Target, a response regulator receiver domain-containing protein from Sphingomonadaceae: MQGRKNSARGKATVLVVEDELFVRMIAVDAIEDAGYATIEAQDADQALILLEVHDEIDLVFTDIKMPGTIDGLGLALRVRERWPGLPLILTSGHLRQEDATVPASVPFLQKPYRAATLLAELARLLD

Starting antibody Fv: VH: QITLKESGPTLVKPTQTLTLTCTVSGFSVTSYFFHWIRQPPGKALEWLGVISRHGRIGYNAAFMSRLTITKDNSKNQVVLTMNNMDPVDTATYYCARQDMDSFGMAYWGQGTLVTVSS VL: DIQMTQSPSSLSASVGDRVTITCKASQDIGKTHAWYQQKPGKAPKLLIYDANQRYTGVPDRFSGSGYGTDFTFTISSLQPEDIATYFCQQYVYFPPTFGQGTKLEIK

Folding the sequences together gives this model.
């Protein structure tokens, strides 16, 4: 395993970055029910700290609009720079923000999203 | 037959701790999200909290200092504990199962009225 | 918290009438909106989810519509057994919140 020290769990680990508790719980529960492990963060600052100490993280699933020193787009840029090749998925709850589009190279889920849609993206990116 | 049934005391005194048990049959508590909701007499429903399939918990901030929700998978039960009860906490307490496709609360217990008085 | 405001707070209608109840969310909730029926002394029943989807076993006289902040619940032809309080809910943003209810009576 390149860059990973612990594969005993046998499953990919998803970092879920979301400030809305109920939205985060639904996502985490769906991801774990599908057999993935999760690590949770409430904002981009916490997510960056967790990325530094958890080399088992295989994908970052992050909200764009979050409180903190940087937002989810800022997080995505930092992840691309420091952990190249680490897959990202972005999500947004701004229904009138269709022109606040994700770059074509980064998967995007409009809130509210169904668990099945999230799981399909995870399978595509991690399998 | 799918059922949820709330059980516990119907009368508590102010400052006491309320413990309610939701006993589930017809399916496993490990397969769904469960919610606790209450309804004061003649008033709107108030959401208290949720426990996920894997034991993660969310509480309504208005109650979170006083609430504990747990799950006993072996007994197929969800348990609500609410500390420091006050007469304003008099309500019918419901447990409900969230439907995983619709995310609505599709199955509810019959509810249990808890009166808080001296 | 997202406030859910229903109109009217009560109404009376005759058997066979079309009944409409509205629900307004204090902010955009997309389609993550539900309608419940609660008969006196009974637990609520889920009728409509995702704004316009009937839950399993719900008669087709019940329908819902809306997106964003404005939602409508309709009974196309009121039946005697439809006497109840009807309330709306948003269920995606924390905490889930309910409308204050609309009491429906038969004339």
């Amino acid at each position: 395993m390149q860059g990973r020290k612990n594969s005993a769990r046998g499953k990919a680990t998803v970092l879920v970055v979301e400030d809305e508790l109920f939205v985060r719980m639904i996502a985490v529960d769906a991801i774990e029910d599908a057999g993935y492990a999760t690590i949770e963060a409430q904002d981009a600052d916490q997510a960056l700290i967790l990325l530094e100490v958890h080399d088992e993280i295989d994908l970052v699933f992050t909200d764009i609009k979050m409180p903190g020193t940087i937002d989810g787009l800022g997080l995505a840029l930092r992840v691309r720079e420091r952990w190249p090749g680490l897959p990202l998925i972005l999500t947004s709850g701004h229904l009138r923000q269709e022109d606040a589009t994700v770059p074509a190279s980064v998967p995007f889920l409009q809130k509210p999203y169904r668990a099945a849609t999230l799981l399909a993206e995870l399978a595509r990116l991690l399998d | 037959q799918i059922t949820l049934k709330e059980s516990g005391p119907t009368l508590v005194k102010p400052t006491q701790t309320l413990t309610l048990t939701c006993t589930v049959s017809g399916f496993s508590v490990t397969s769904y999200f469960f919610h606790w909701i209450r309804q004061p007499p003649g008033k709107a429903l108030e959401w208290l909290g949720v426990i996920s399939r894997h034991g993660r918990i969310g509480y309504n901030a208005a109650f979170m200092s006083r609430l504990t929700i747990t799950k006993d998978n072996s007994k197929n039960q969800v348990v609500l504990t609410m500390n420091n009860m006050d007469p304003v906490d008099t309500a019918t307490y419901y447990c409900a199962r969230q439907d995983m496709d619709s995310f609505g609360m599709a199955y509810w217990g019959q509810g249990t009225l808890v009166t808080v008085s001296s | 918290d997202i406030q859910m405001t229903q109109s009217p707070s009560s109404l009376s209608a005759s058997v066979g009438d079309r009944v409409t109840i509205t629900c307004k969310a204090s902010q955009d909730i997309g389609k993550t909106h539900a309608w419940y029926q609660q008969k006196p002394g009974k637990a609520p029943k889920l009728l409509i989810y995702d704004a316009n989807q009937r839950y399993t076993g719900v008669p087709d006289r019940f329908s819902g519509s809306g997106y964003g902040t404005d939602f409508t619940f309709t009974i196309s032809s009121l039946q005697p057994e439809d006497i109840a309080t009807y309330f709306c809910q948003q269920y995606v943003y924390f905490p889930p919140t309910f409308g204050q209810g609309t009491k429906l009576e038969i004339k």

The site combines a hydrophobic helical patch (L21, F22, V23, M25, I26) with the acidic helical residues D29, E32 and D33 and the loop residues D19, E20, Q42, K65 and P67. Target residues have no prefix, while binder residues carry H: or L: for the heavy or light chain and are numbered sequentially along each. All structures and outcomes here are computed, so each verdict on binding is a prediction from a modelled interface.

## Round 1: H:98 and L:92

What follows from Q to M at position H:98 together with V to K at position L:92? H:Q98, in CDR-H3, only grazes F22, and L:V92, in CDR-L3, only grazes V23.

The pair ranks better and becomes the current lead. In a shifted pose, H:M98 rests against F22, while L:K92 forms a salt bridge with D19 and a backbone hydrogen bond with L21. H:M100 gains I26 and H:F103 gains F22 and V23, though H:R53 loses D33 and its hydrogen bond to D29. Hydrophobic packing and charge pairing may both help, but this round cannot separate them.

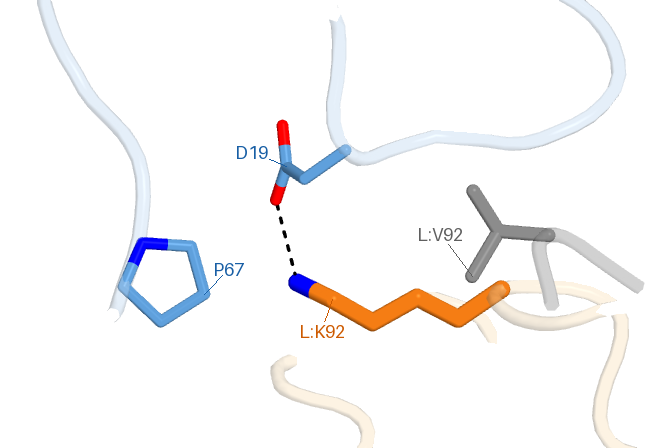
V to K at position L:92 near D19 and P67, with the old binder laid onto the new pose, the old side chain gray, the new one orange and target residues blue. Dashes in these pictures mark polar contacts in a single prediction; only those that persist from model to model count as bonds in the text.

## Round 2: H:98 and L:91

How does the design fare with M to F at position H:98 plus Y to V at position L:91, in CDR-L3? Both existing residues lie against F22.

It comes out far behind in the prediction, and the current lead stays. No reliable pose emerges, so the new contacts are unknown. Enlarging one neighbor of F22 while shrinking another may spoil the fit around that ring.

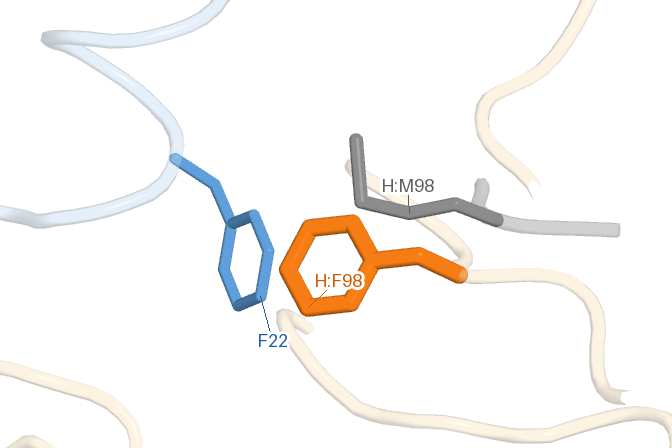
M to F at position H:98, shown with target F22.

## Round 3: H:100

What about M to L at position H:100, where the CDR-H3 methionine contacts I26?

Predicted binding is weaker, so methionine stays. Leucine also contacts I26, which leaves the loss unexplained by the contacts. Perhaps a flexible, unbranched chain settles against the helix more easily.

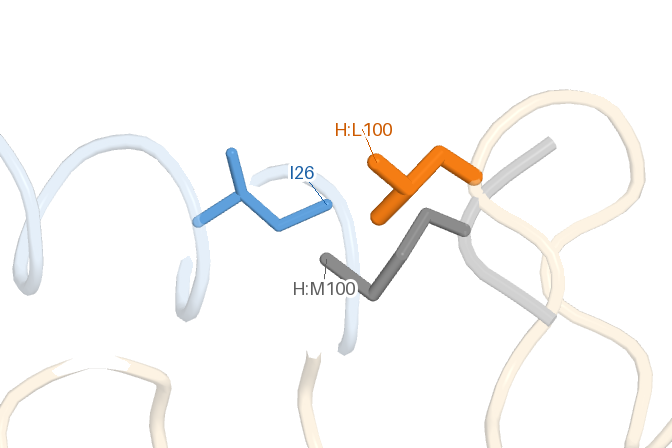
M to L at position H:100, beside target I26.

## Round 4: H:33

H:F33, in CDR-H1, covers M25 and I26. What happens with F to N at position H:33?

The variant ranks far worse and is dropped. It cannot be placed on the target with confidence. A small polar amide is probably a poor substitute for a broad ring over two hydrophobic side chains.

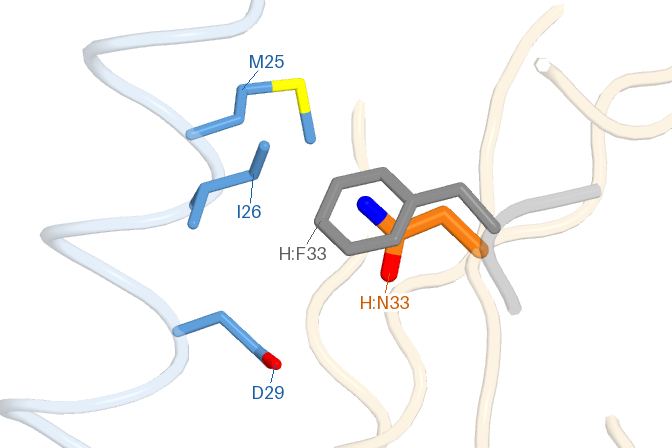
F to N at position H:33, with the variant laid onto the earlier pose near M25, I26 and D29.

## Round 5: H:98

What does M to F at position H:98 do by itself, given that the methionine sits against F22?

The modelled interface deteriorates sharply, and H:M98 is retained. Phenylalanine reaches both F22 and I26, but the pose moves. H:F103 loses F22 and V23, and L:T32 loses its hydrogen bond to E20, although H:F33 gains F22 and H:R53 regains D33. The rigid ring seems to displace useful neighbors. This replacement could account for the setback in round 2, leaving the effect of valine at L:91 unknown.

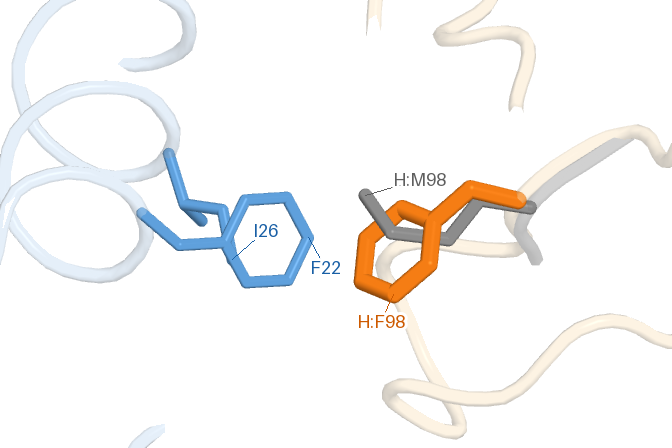
M to F at position H:98 near F22 and I26, with the old binder laid onto the new pose.

## Round 6: H:33

How does F to L at position H:33 compare with the ring that lies over M25 and I26?

It is expected to be a weaker binder, so phenylalanine remains. Leucine keeps both contacts, and the setback is smaller than with asparagine. Together the variants suggest that hydrophobic character matters here, and that the ring's size or flatness adds something more.

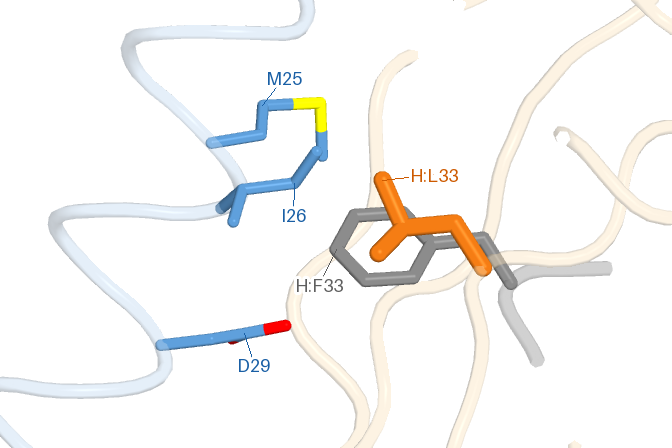
F to L at position H:33, with target M25, I26 and D29.

## Round 7: L:92

L:K92 pairs with D19 and hydrogen-bonds through its backbone to L21. What comes of K to V at position L:92, restoring the starting residue?

The reversal ranks worse, and lysine is kept. Valine makes neither interaction and only brushes V23. As the pose shifts, H:H54 leaves D29 and D33 and H:M100 leaves I26, while H:R53 picks up D33 and L:T32 picks up P112. This isolates a contribution from lysine, which probably anchors the loop at D19.

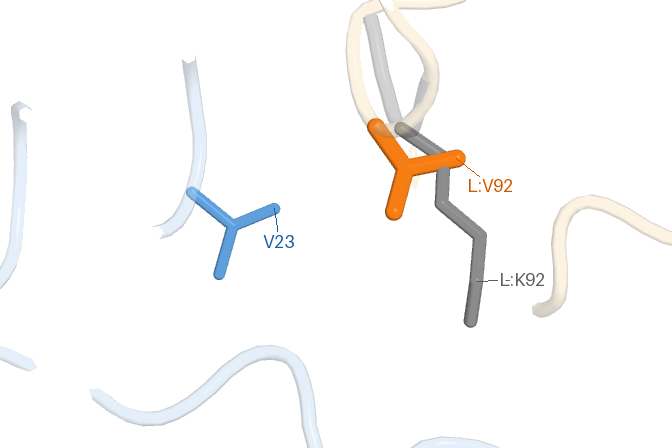
K to V at position L:92 near V23, with the old binder laid onto the new pose.

## Round 8: L:93

What is the effect of Y to F at position L:93, where the CDR-L3 tyrosine skims D19, L21, Q42 and P67?

The prediction is about level, and the current lead stands. Phenylalanine lightly touches L21 and Q42. Elsewhere, D29 gains a hydrogen bond from H:H54 and loses its salt bridge with H:R53. The tyrosine hydroxyl appears to contribute little.

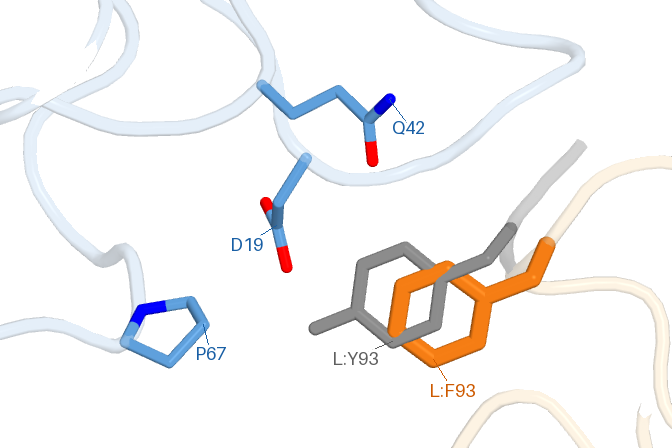
Y to F at position L:93, with target D19, Q42 and P67.

## Round 9: L:96

L:P96, in CDR-L3, nestles against L21 and F22. Where does P to H at position L:96 leave the design?

It ranks about the same, so proline stays. Histidine contacts only F22, in a shifted pose. H:F33 gains F22 and H:R53 gains contacts with D29 and D33, while H:M100 loses I26 and H:F103 loses F22 and V23. These changes may roughly cancel.

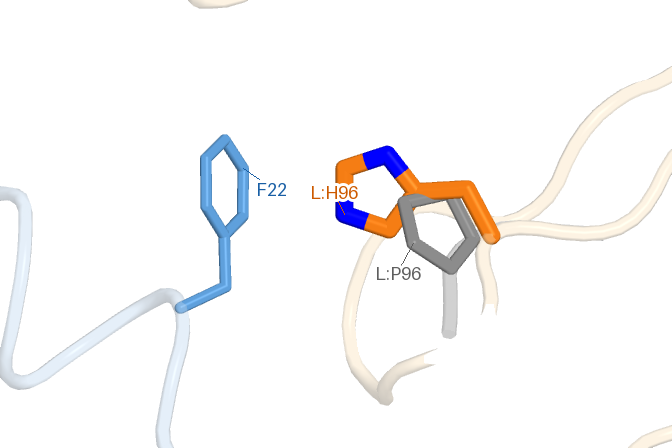
P to H at position L:96 near F22, with the old binder laid onto the new pose.

## Round 10: H:50

What happens with V to W at position H:50, a CDR-H2 residue in contact with M25?

This comes out behind in the prediction and is set aside. Tryptophan still meets M25, as L:F94 now does too, but the hydrogen bond from L:T32 to E20 disappears. The much larger ring may disturb how the light chain sits.

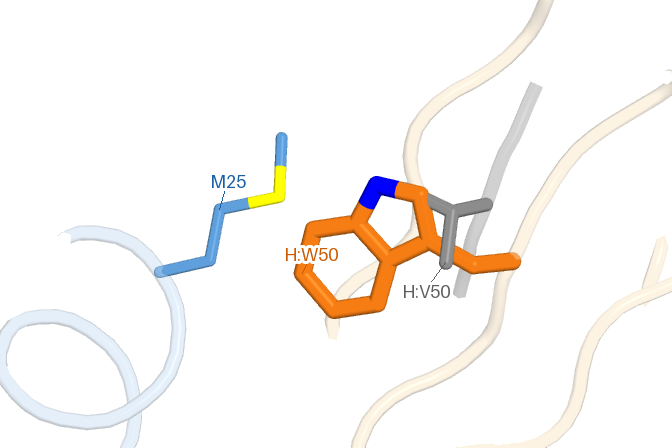
V to W at position H:50, beside target M25.

## Round 11: H:54

H:H54, in CDR-H2, touches D29 and D33 and hydrogen-bonds to the latter. How does H to R at position H:54 fare?

Predicted binding is essentially unchanged, and histidine remains. Arginine forms a salt bridge with D33 but gives up D29, apparently an even trade along this acidic stretch.

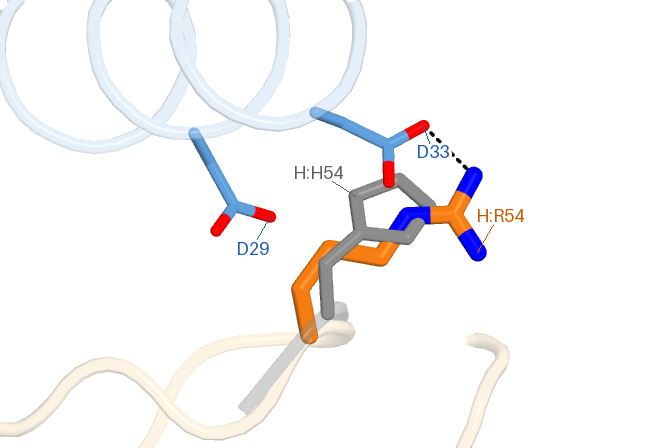
H to R at position H:54, with target D29 and D33.

## Round 12: L:91

What of Y to R at position L:91, where the tyrosine leans on F22?

The modelled interface deteriorates, so tyrosine is kept. Arginine maintains contact with F22 and adds a salt bridge to E20, but neighboring L:K92 loses its backbone hydrogen bond with L21. The new charge pair probably does not repay the loss of that bond and of an aromatic partner for F22.

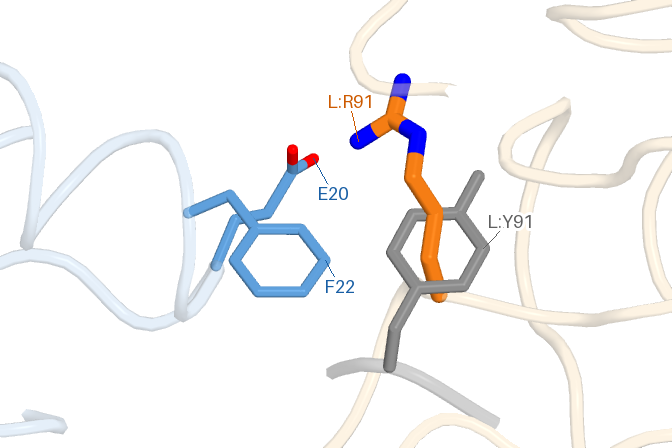
Y to R at position L:91, with target E20 and F22.

## Round 13: L:94

L:F94, in CDR-L3, rests on L21. What results from F to Q at position L:94?

Predicted binding is stronger, and this variant becomes the current lead. Glutamine also rests on L21, and H:R53 loses its salt bridge with D29, so the contacts do not explain the gain. Possibly a slimmer, polar side chain suits this spot better than a large ring.

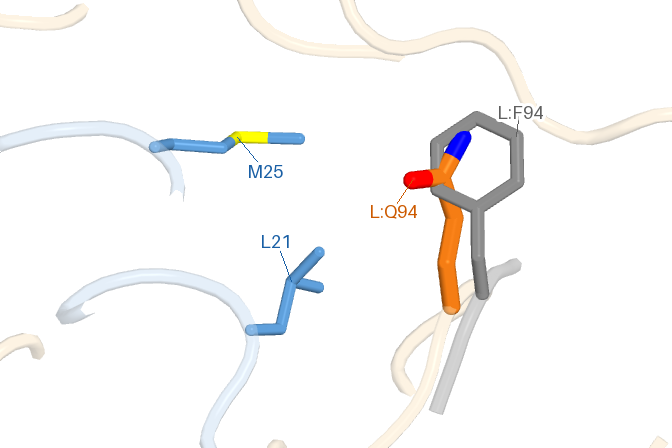
F to Q at position L:94, with target L21 and M25.

## Round 14: H:52

How does the design respond to S to G at position H:52, where the CDR-H2 serine touches and hydrogen-bonds to D29?

It ranks worse, and serine stays. Glycine scarcely reaches D29, although H:F33 now contacts that residue and H:M98 gains I26. Losing the hydroxyl, a natural partner for a carboxylate, is the likely cost.

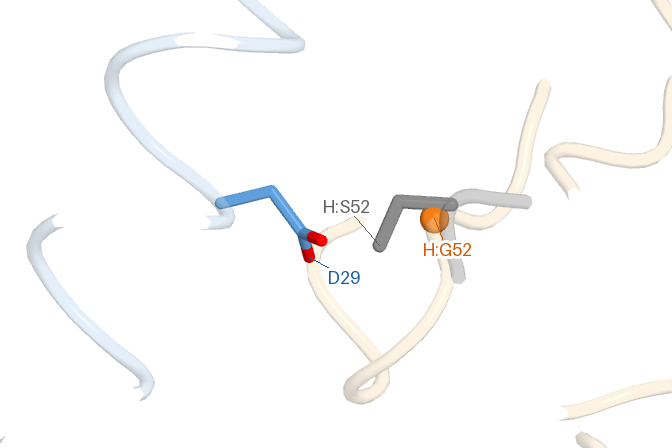
S to G at position H:52, beside target D29.

## Which design ranks best overall?

The design from round 13 does, and it is expected to be a far stronger binder than the start, with a confidently modelled interface. It carries Q to M at position H:98, V to K at position L:92 and F to Q at position L:94.

Its sequence: VH: QITLKESGPTLVKPTQTLTLTCTVSGFSVTSYFFHWIRQPPGKALEWLGVISRHGRIGYNAAFMSRLTITKDNSKNQVVLTMNNMDPVDTATYYCARMDMDSFGMAYWGQGTLVTVSS VL: DIQMTQSPSSLSASVGDRVTITCKASQDIGKTHAWYQQKPGKAPKLLIYDANQRYTGVPDRFSGSGYGTDFTFTISSLQPEDIATYFCQQYKYQPPTFGQGTKLEIK

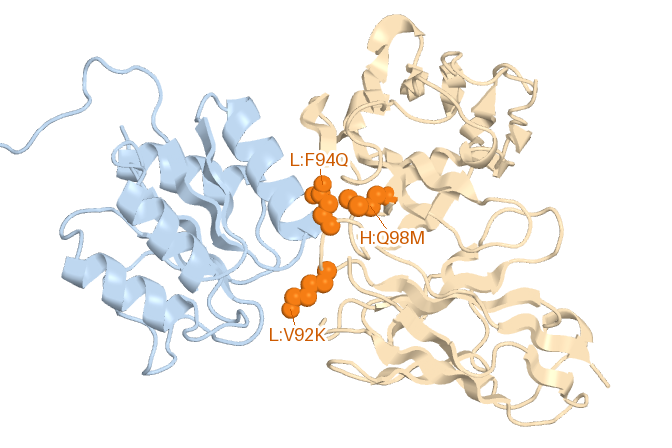
The final complex, with the target pale blue, the binder pale orange and side chains that differ from the start as orange spheres.

## What does this target want from a binder?

The predictions favor a closely fitted hydrophobic center. F22 is surrounded by H:H35, H:M98, H:F103, L:Y91 and L:P96, with flexible methionine preferred to phenylalanine at H:98. M25 and I26 are best served, among the residues tried, by an aromatic ring at H:33, compact valine at H:50 and methionine at H:100.

Around that center, they favor polar partners for the acids: lysine at L:92 for D19, serine at H:52 for D29, and histidine or arginine at H:54 for D33. L:T32 and H:R56 meet E20 and E32, though neither is varied. Glutamine is preferred to phenylalanine at L:94 beside L21, while L:93 tolerates phenylalanine and L:96 tolerates histidine.

The predictions disfavor bulky rings at H:98 and H:50, smaller or polar residues at H:33, leucine at H:100, and removing the partners of D19 or D29. As arginine at L:91 suggests, an added salt bridge need not help when existing contacts are lost along the way.